The target is a 4Fe-4S ferredoxin from a Candidatus Bathyarchaeota archaeon.

Target sequence: MCPRLLSTAVNSKLLRDKHLLLYSKCIEHEHPEILRRFKEGKTALSVCLTEEHINDIGFKLATILLMAKPKEITILTMDGSPHCIQLHFATRQAKRLTNSKTKINHHVIEKGKVYQIEDTTIRTARHLTEIQQMKDRQQQ

Starting minibinder: GSDEEARALMQAMADLLAEVVEENDADEEEIRAFIKLMKKYLRLNGVDDEVIEKFIRRQAREYLS

Folding the sequences together gives this model.
């Protein structure tokens, strides 16, 4: 069992220059083998997106980026979950608000397989007109 | 309501600032950066400017000369 993000002290000695894994807590039950692989070499912190408010998560992430300055954050969630996608949005927003140099990697699990998702895809997922235009171009 | 959510968020921010000051030996520049972040985040969450300014003044008074 990994500690929760919201319960972890913002401590530069523990977090600076580390590669953090932020993951939706349901993965512990749904895909323990994938989680085990992603934990390798990383400081793993869980987020329960059904119990914890996204605003608290977002501000905690922004604080970590501003004060502790980890080297890299990997985000691992379940694709298709309306709660899970909020973690991707919140992390991207936190990086923007802090002008952080921390590298952010996005991964999702769909039907037992892991997919790496580009940052621009996370941005596009908030812009329904762009998605609609992409669909229209494909049908031409 | 939304007032209760805003108070809870501001309380969590205040607690986190206290933690940062005490456990990371944050200097004045870092504290000012943190307070600026609080302000940005509260505005993004739709908190009234008057409420934000009162909260920010209290944090600045507590941690800055």
């Amino acid at each position: 069992m990994c500690p929760r993000l919201l319960s972890t002290a913002v401590n530069s000695k523990l977090l600076r220059d580390k590669h953090l894994l932020l993951y939706s807590k349901c993965i512990e039950h749904e895909h323990p083998e994938i989680l085990r692989r992603f934990k390798e070499g990383k400081t793993a912190l869980s987020v329960c997106l059904t119990e914890e408010h996204i605003n608290d998560i977002g501000f905690k992430l922004a604080t970590i980026l501003l004060m502790a300055k980890p080297k890299e954050i990997t985000i691992l969630t379940m694709d298709g979950s309306p709660h899970c996608i909020q973690l991707h949005f919140a992390t991207r927003q936190a990086k923007r608000l802090t002008n952080s140099k921390t590298k952010i990697n996005h991964h999702v699990i769909e039907k037992g397989k892991v997919y790496q998702i580009e940052d621009t895809t996370i941005r596009t997922a908030r812009h329904l007109t762009e998605i609609q235009q992409m669909k229209d171009r494909q049908q031409q | 309501g939304s007032d209760e959510e805003a108070r809870a968020l501001m309380q969590a921010m205040a607690d986190l600032l206290a933690e940062v000051v005490e456990e990371n030996d944050a200097d004045e520049e870092e504290i000012r950066a943190f307070i600026k972040l609080m302000k940005k985040y509260l505005r993004l969450n739709g908190v009234d400017d008057e409420v934000i300014e009162k909260f920010i003044r209290r944090q600045a008074r507590e941690y800055l000369s």

All structures and binding outcomes here are computed predictions, and none has been measured in the lab.

When L37F/L44F is introduced into the starting design, our first incumbent, predicted binding declines sharply. On the binder's second helix, Leu37 nestles among target residues Phe59, Ala62, Leu66 and Thr98, while Leu44 meets the target's Gln93. The variant cannot be placed reliably, so its contacts are unknown. An aromatic ring may be too bulky for the enclosed position 37.

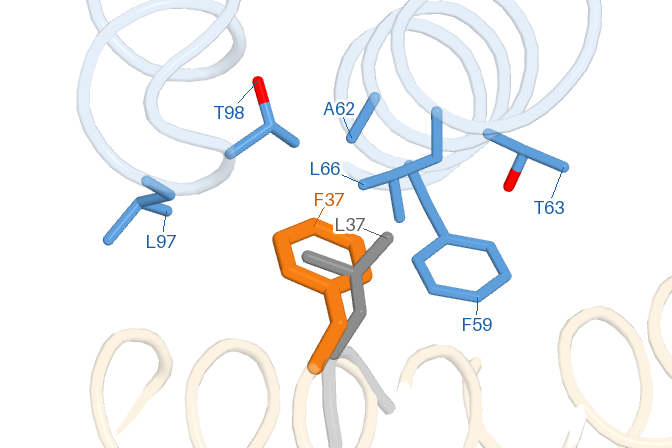
L37F with the old side chain in gray, the new one in orange, and target residues including Phe59, Ala62, Leu66 and Thr98 in blue. Here and below, any dashes link polar atoms that lie close in one sampled model; the description keeps to bonds found in a majority of the models.

Next comes E19D/N45K; relative to the incumbent, predicted binding improves. The binder's Asn45 hydrogen-bonds to target Asn55, and the longer lysine keeps that bond, rests against the same residue and also bonds to target Gln93. That reach plausibly outweighs the bond to the target's Val10 backbone, lost as Glu19 shortens to aspartate. Both edits carry forward.

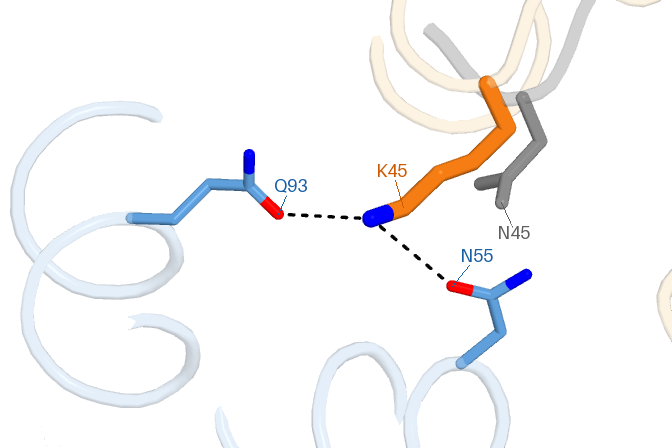
N45K beside target residues Asn55 and Gln93.

A quick look at E30D/K40Q: it seems to hurt modelled binding. The binder's Glu30 lies against target Met67, but aspartate makes no lasting contact. Binder Lys40 leans on target Leu97 and bonds to its backbone, whereas glutamine only grazes it. Both replacements may simply be too short, and the incumbent stays.

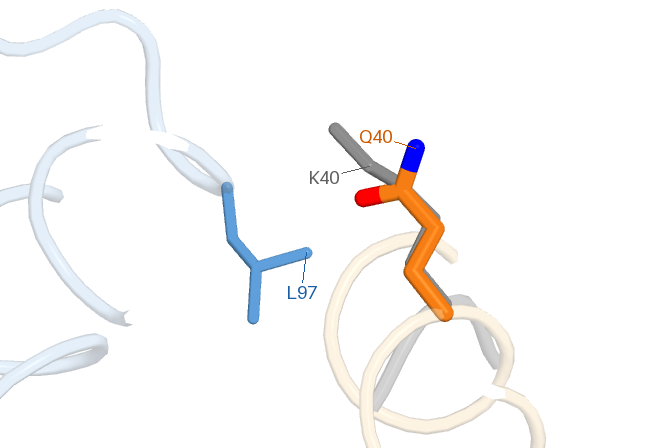
K40Q beside the target's Leu97.

For the E30L/M38A variant, binding is expected to deteriorate. Binder positions 30 and 38 still touch target Met67 and Phe59, respectively, though alanine presumably covers less of the ring than methionine does. Elsewhere, the binder's Asn24 loses its hydrogen bonds to the backbone of target Val10 and Ser12. Neither edit is kept.

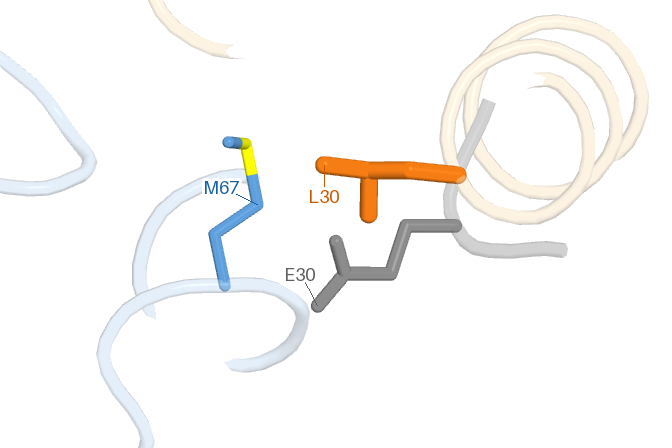
E30L next to the target's Met67.

The computed binding call for L9S/N24H is a loss. On the binder's first helix, Leu9 rests on target Asn55, a contact the small serine gives up. Binder Asn24 hydrogen-bonds to the target loop at Val10 and Ser12, while histidine turns to target Met67 instead. Letting go of either site could explain the decline.

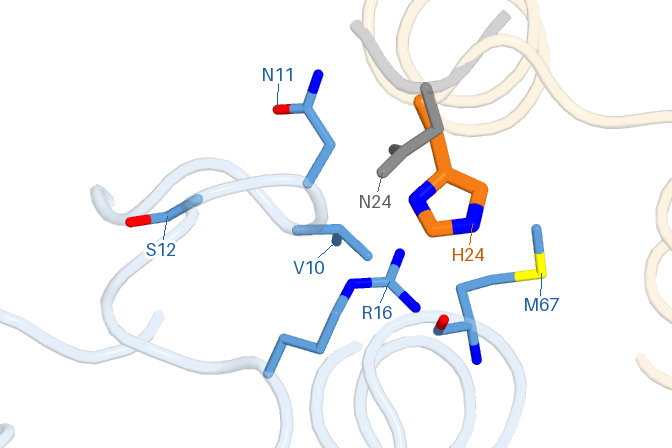
N24H with target residues including Val10, Asn11, Ser12 and Met67.

L16F/L37Q makes predicted binding much weaker. The binder's Leu16 touches target Phe59, Lys60 and Thr63, and its Leu37 meets that same Phe59 from the second helix. No trustworthy arrangement emerges for the variant. Enlarging one leucine and making the other polar may spoil a closely fitted hydrophobic patch.

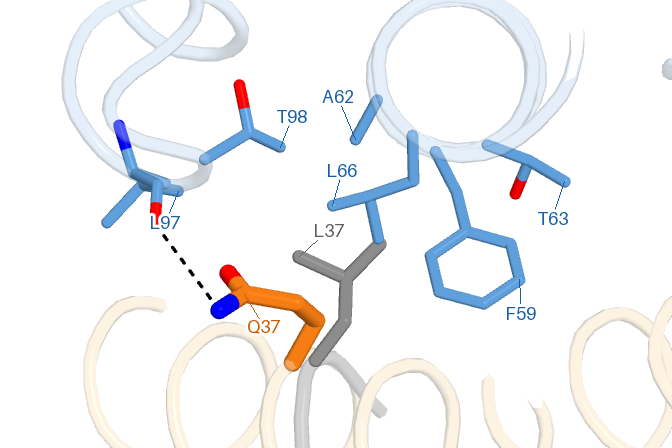
L37Q among target residues including Phe59, Ala62, Leu66 and Thr98.

When A12F/M13Q is introduced into the incumbent, predicted binding improves greatly. The binder's Ala12 hardly reaches target Asp56, but phenylalanine spreads across target Leu6, Asp56, Phe59 and Lys60. Binder Gln13 keeps methionine's contact with target Phe59. Filling unused space with a large ring is the likeliest explanation, although the edits are not tested apart. Both join the incumbent.

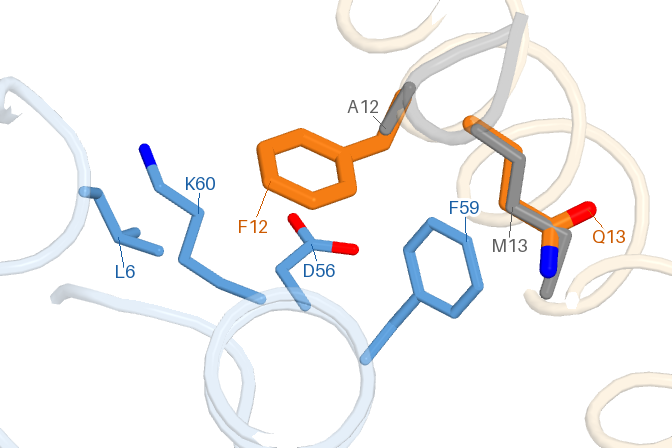
A12F/M13Q with target residues Leu6, Asp56, Phe59 and Lys60.

Next is N24E/F34V; against the incumbent, modelled binding improves. The binder's Asn24 now engages only Asn11 on the target loop. Glutamate touches target Ala9 and Asn11 and bonds to the backbone of Val10 and Asn11, a natural role for a carboxylate facing backbone NH groups. Binder Val34 gives up target Phe59 and Thr63 but keeps Met67. The loop contacts may more than repay that loss, and both edits carry forward.

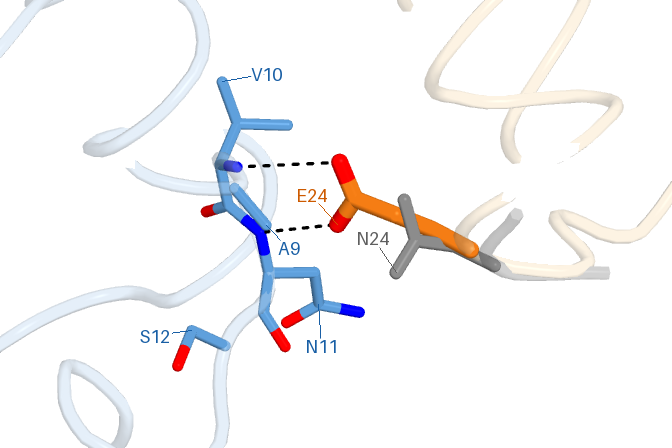
N24E along the target loop from Ala9 to Ser12.

A quick pass on F12Q/E24H: it seems to hurt predicted binding badly. Binder Gln12 bonds to the backbone of target Asp56 but abandons the ring's other partners, Leu6, Phe59 and Lys60. Binder His24 stays on the target loop, yet loses the Val10 backbone bond. A new polar contact apparently cannot make up for these losses.

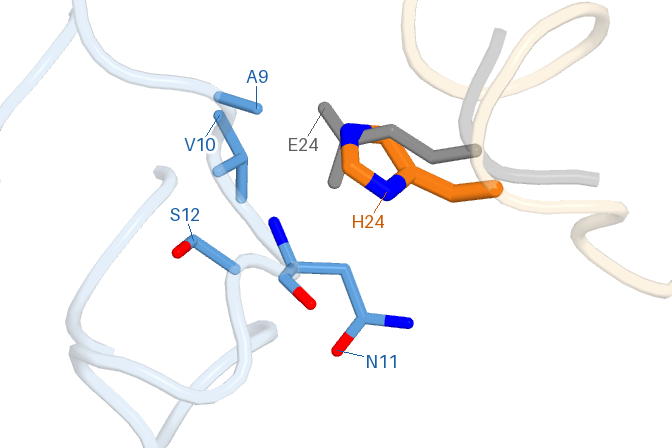
E24H with target residues Ala9, Val10, Asn11 and Ser12.

For the L16I/A33V variant, binding is predicted to deteriorate. The binder's Leu16 spans target Val10, Phe59, Lys60 and Thr63, while isoleucine retains only Phe59 and Lys60. The two are equal in size, so branching closer to the backbone may be the trouble. Binder Val33 makes fuller contact with target Leu66 than alanine does, without rescuing the pair.

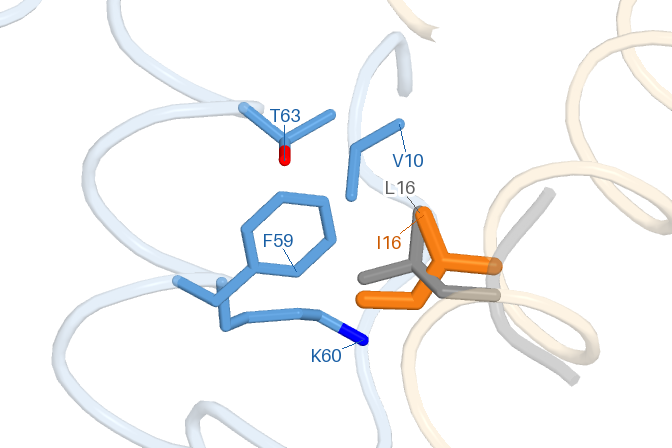
L16I with target residues Val10, Phe59, Lys60 and Thr63.

The predicted binding call for L9Q/A33G is a loss. Where binder Leu9 sits against target Asn55, glutamine merely brushes Asn55 and Asp56. Binder position 33 remains at the fringe of target Leu66, although glycine could loosen the second helix. In keeping with that idea, the binder's Lys40 and Leu44 both lose their packing against target Leu97.

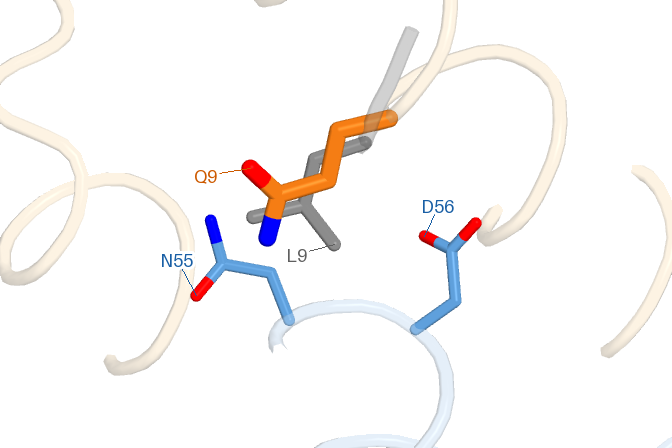
L9Q beside target residues Asn55 and Asp56.

V34I/K54R makes computed binding essentially no different. Binder Ile34 adds target Thr63 to valine's Met67 contact, while binder Val20 slips off Met67, perhaps an even trade. Position 54, on the binder's third helix, has no consistent contact with the target as either lysine or arginine. The incumbent stands.

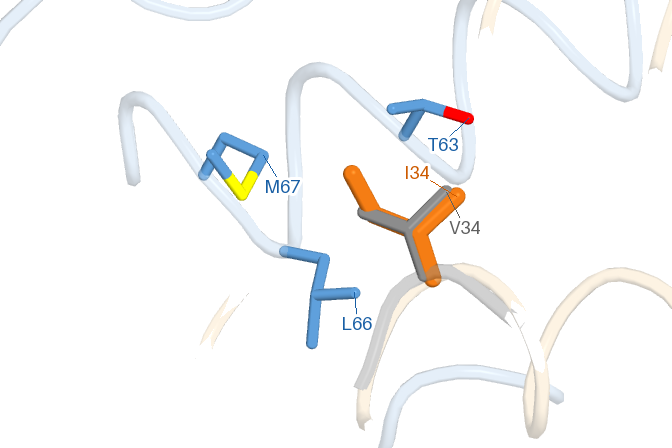
V34I near target residues Thr63, Leu66 and Met67.

When F12K/K45L is introduced into the incumbent, modelled binding declines steeply. Binder Lys12 forms a salt bridge with target Asp56 but loses the ring's contacts with Leu6, Phe59 and Lys60. Binder Leu45 still touches target Asn55, though its side chain cannot hydrogen-bond to Asn55 or Gln93. The charge pair looks like poor compensation.

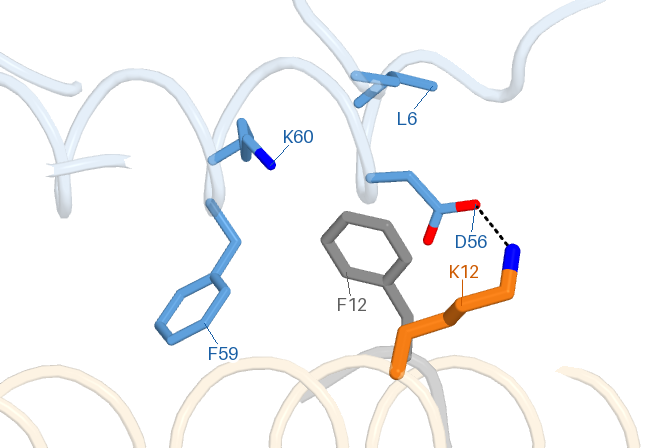
F12K with target residues Leu6, Asp56, Phe59 and Lys60.

Now for F12M/L16F; relative to the incumbent, predicted binding deteriorates severely. Binder Met12 holds on to target Asp56 and Phe59 but misses Leu6 and Lys60, and binder Phe16 also loses target Lys60. Both replacements are hydrophobic, which suggests that this surface asks for particular shapes as well as greasy side chains.

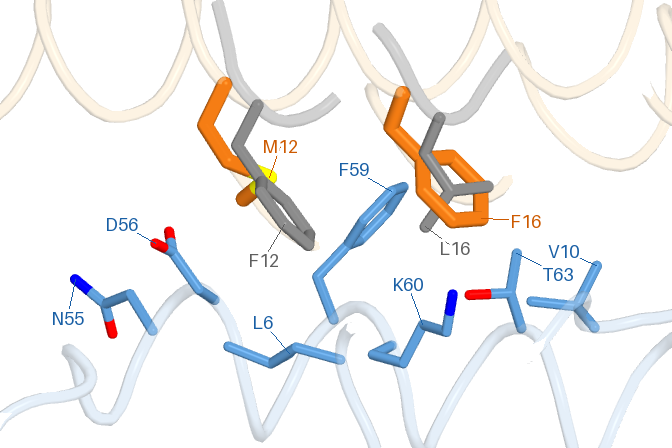
F12M/L16F with target residues including Leu6, Asp56, Phe59 and Lys60.

A quick check of Q13W/L16F: it seems to hurt computed binding a great deal. The binder's Gln13 and Leu16 both lie against target Phe59, so two larger rings could crowd that spot. This is a guess, because the variant's placement is too uncertain to read contacts from.

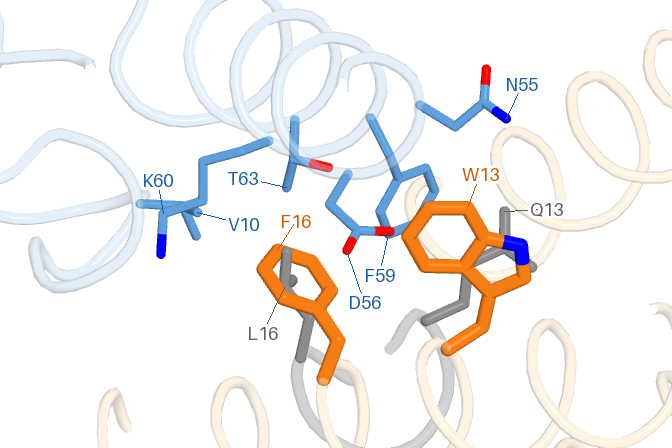
Q13W/L16F with target residues including Val10, Phe59, Lys60 and Thr63.

For the E24I/V34P variant, binding is expected to weaken. Binder Ile24 still touches target Asn11, but gives up glutamate's contact with Ala9 and its bonds to the loop backbone. Binder Pro34 adds target Leu66 alongside Met67, yet proline tends to disrupt a helix. Either cost could be responsible.

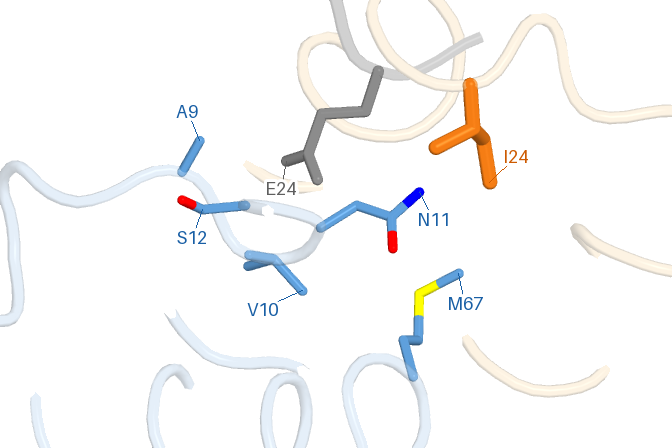
E24I with target residues Ala9 through Ser12 and Met67.

The modelled binding call for L16F/L44F is a loss. Binder Phe44 keeps leucine's partners, target Gln93 and Leu97. Binder Phe16 again loses target Lys60, as does the neighboring Phe12, and binder Val20 comes off target Met67. Every variant containing L16F fares worse, which casts suspicion on that edit, though it never appears alone.

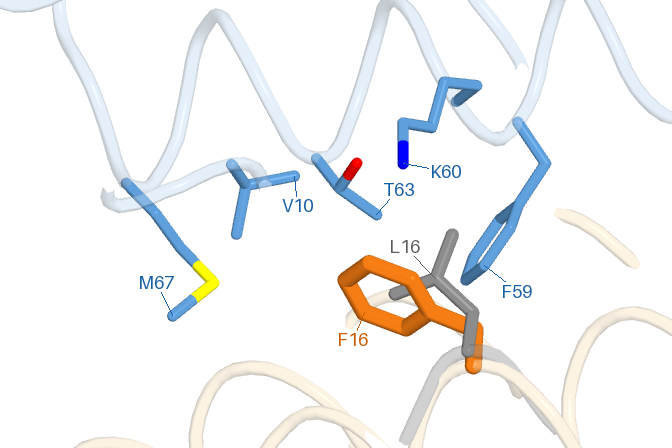
L16F with target residues Val10, Phe59, Lys60, Thr63 and Met67.

The best design overall is A12F/M13Q/E19D/N24E/F34V/N45K. It has a confidently modelled interface and is predicted to bind far better than the starting design.

Final sequence: GSDEEARALMQFQADLLADVVEEEDADEEEIRAVIKLMKKYLRLKGVDDEVIEKFIRRQAREYLS

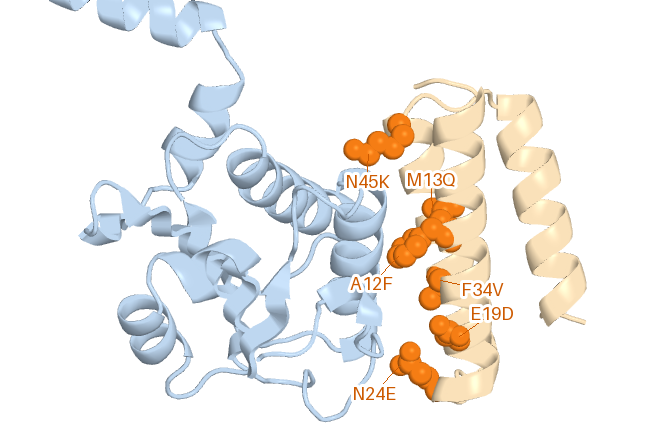
The final complex, with the target in pale blue, the binder in pale orange and side chains that differ from the start as orange spheres.

The predictions favor a binder that surrounds the target's Phe59 with well-fitted, mostly hydrophobic side chains from two helices. On the binder's first helix, that means an aromatic ring at 12 and leucine at 16, with Leu9 nearby on target Asn55. On the second, it means Leu37 and Met38, along with Tyr41, which is never varied but both packs and hydrogen-bonds to the target backbone. A modest valine or isoleucine suffices at binder position 34, facing target Met67.

Around that center, the predictions favor long polar side chains on the binder: glutamate at 24 for the target's Val10 and Asn11 backbone, lysine at 40 for its Leu97 backbone, and lysine at 45 for its Asn55 and Gln93.

Since the edits come in pairs, these preferences are inferences. They argue against trading the binder's Phe12 for a flexible or polar residue, adding bulk at 13, 16 or 37, moving the branch at 16, making 9 or 37 polar, putting glycine or proline in the second helix, or stripping the hydrogen bonds from 24, 40 and 45.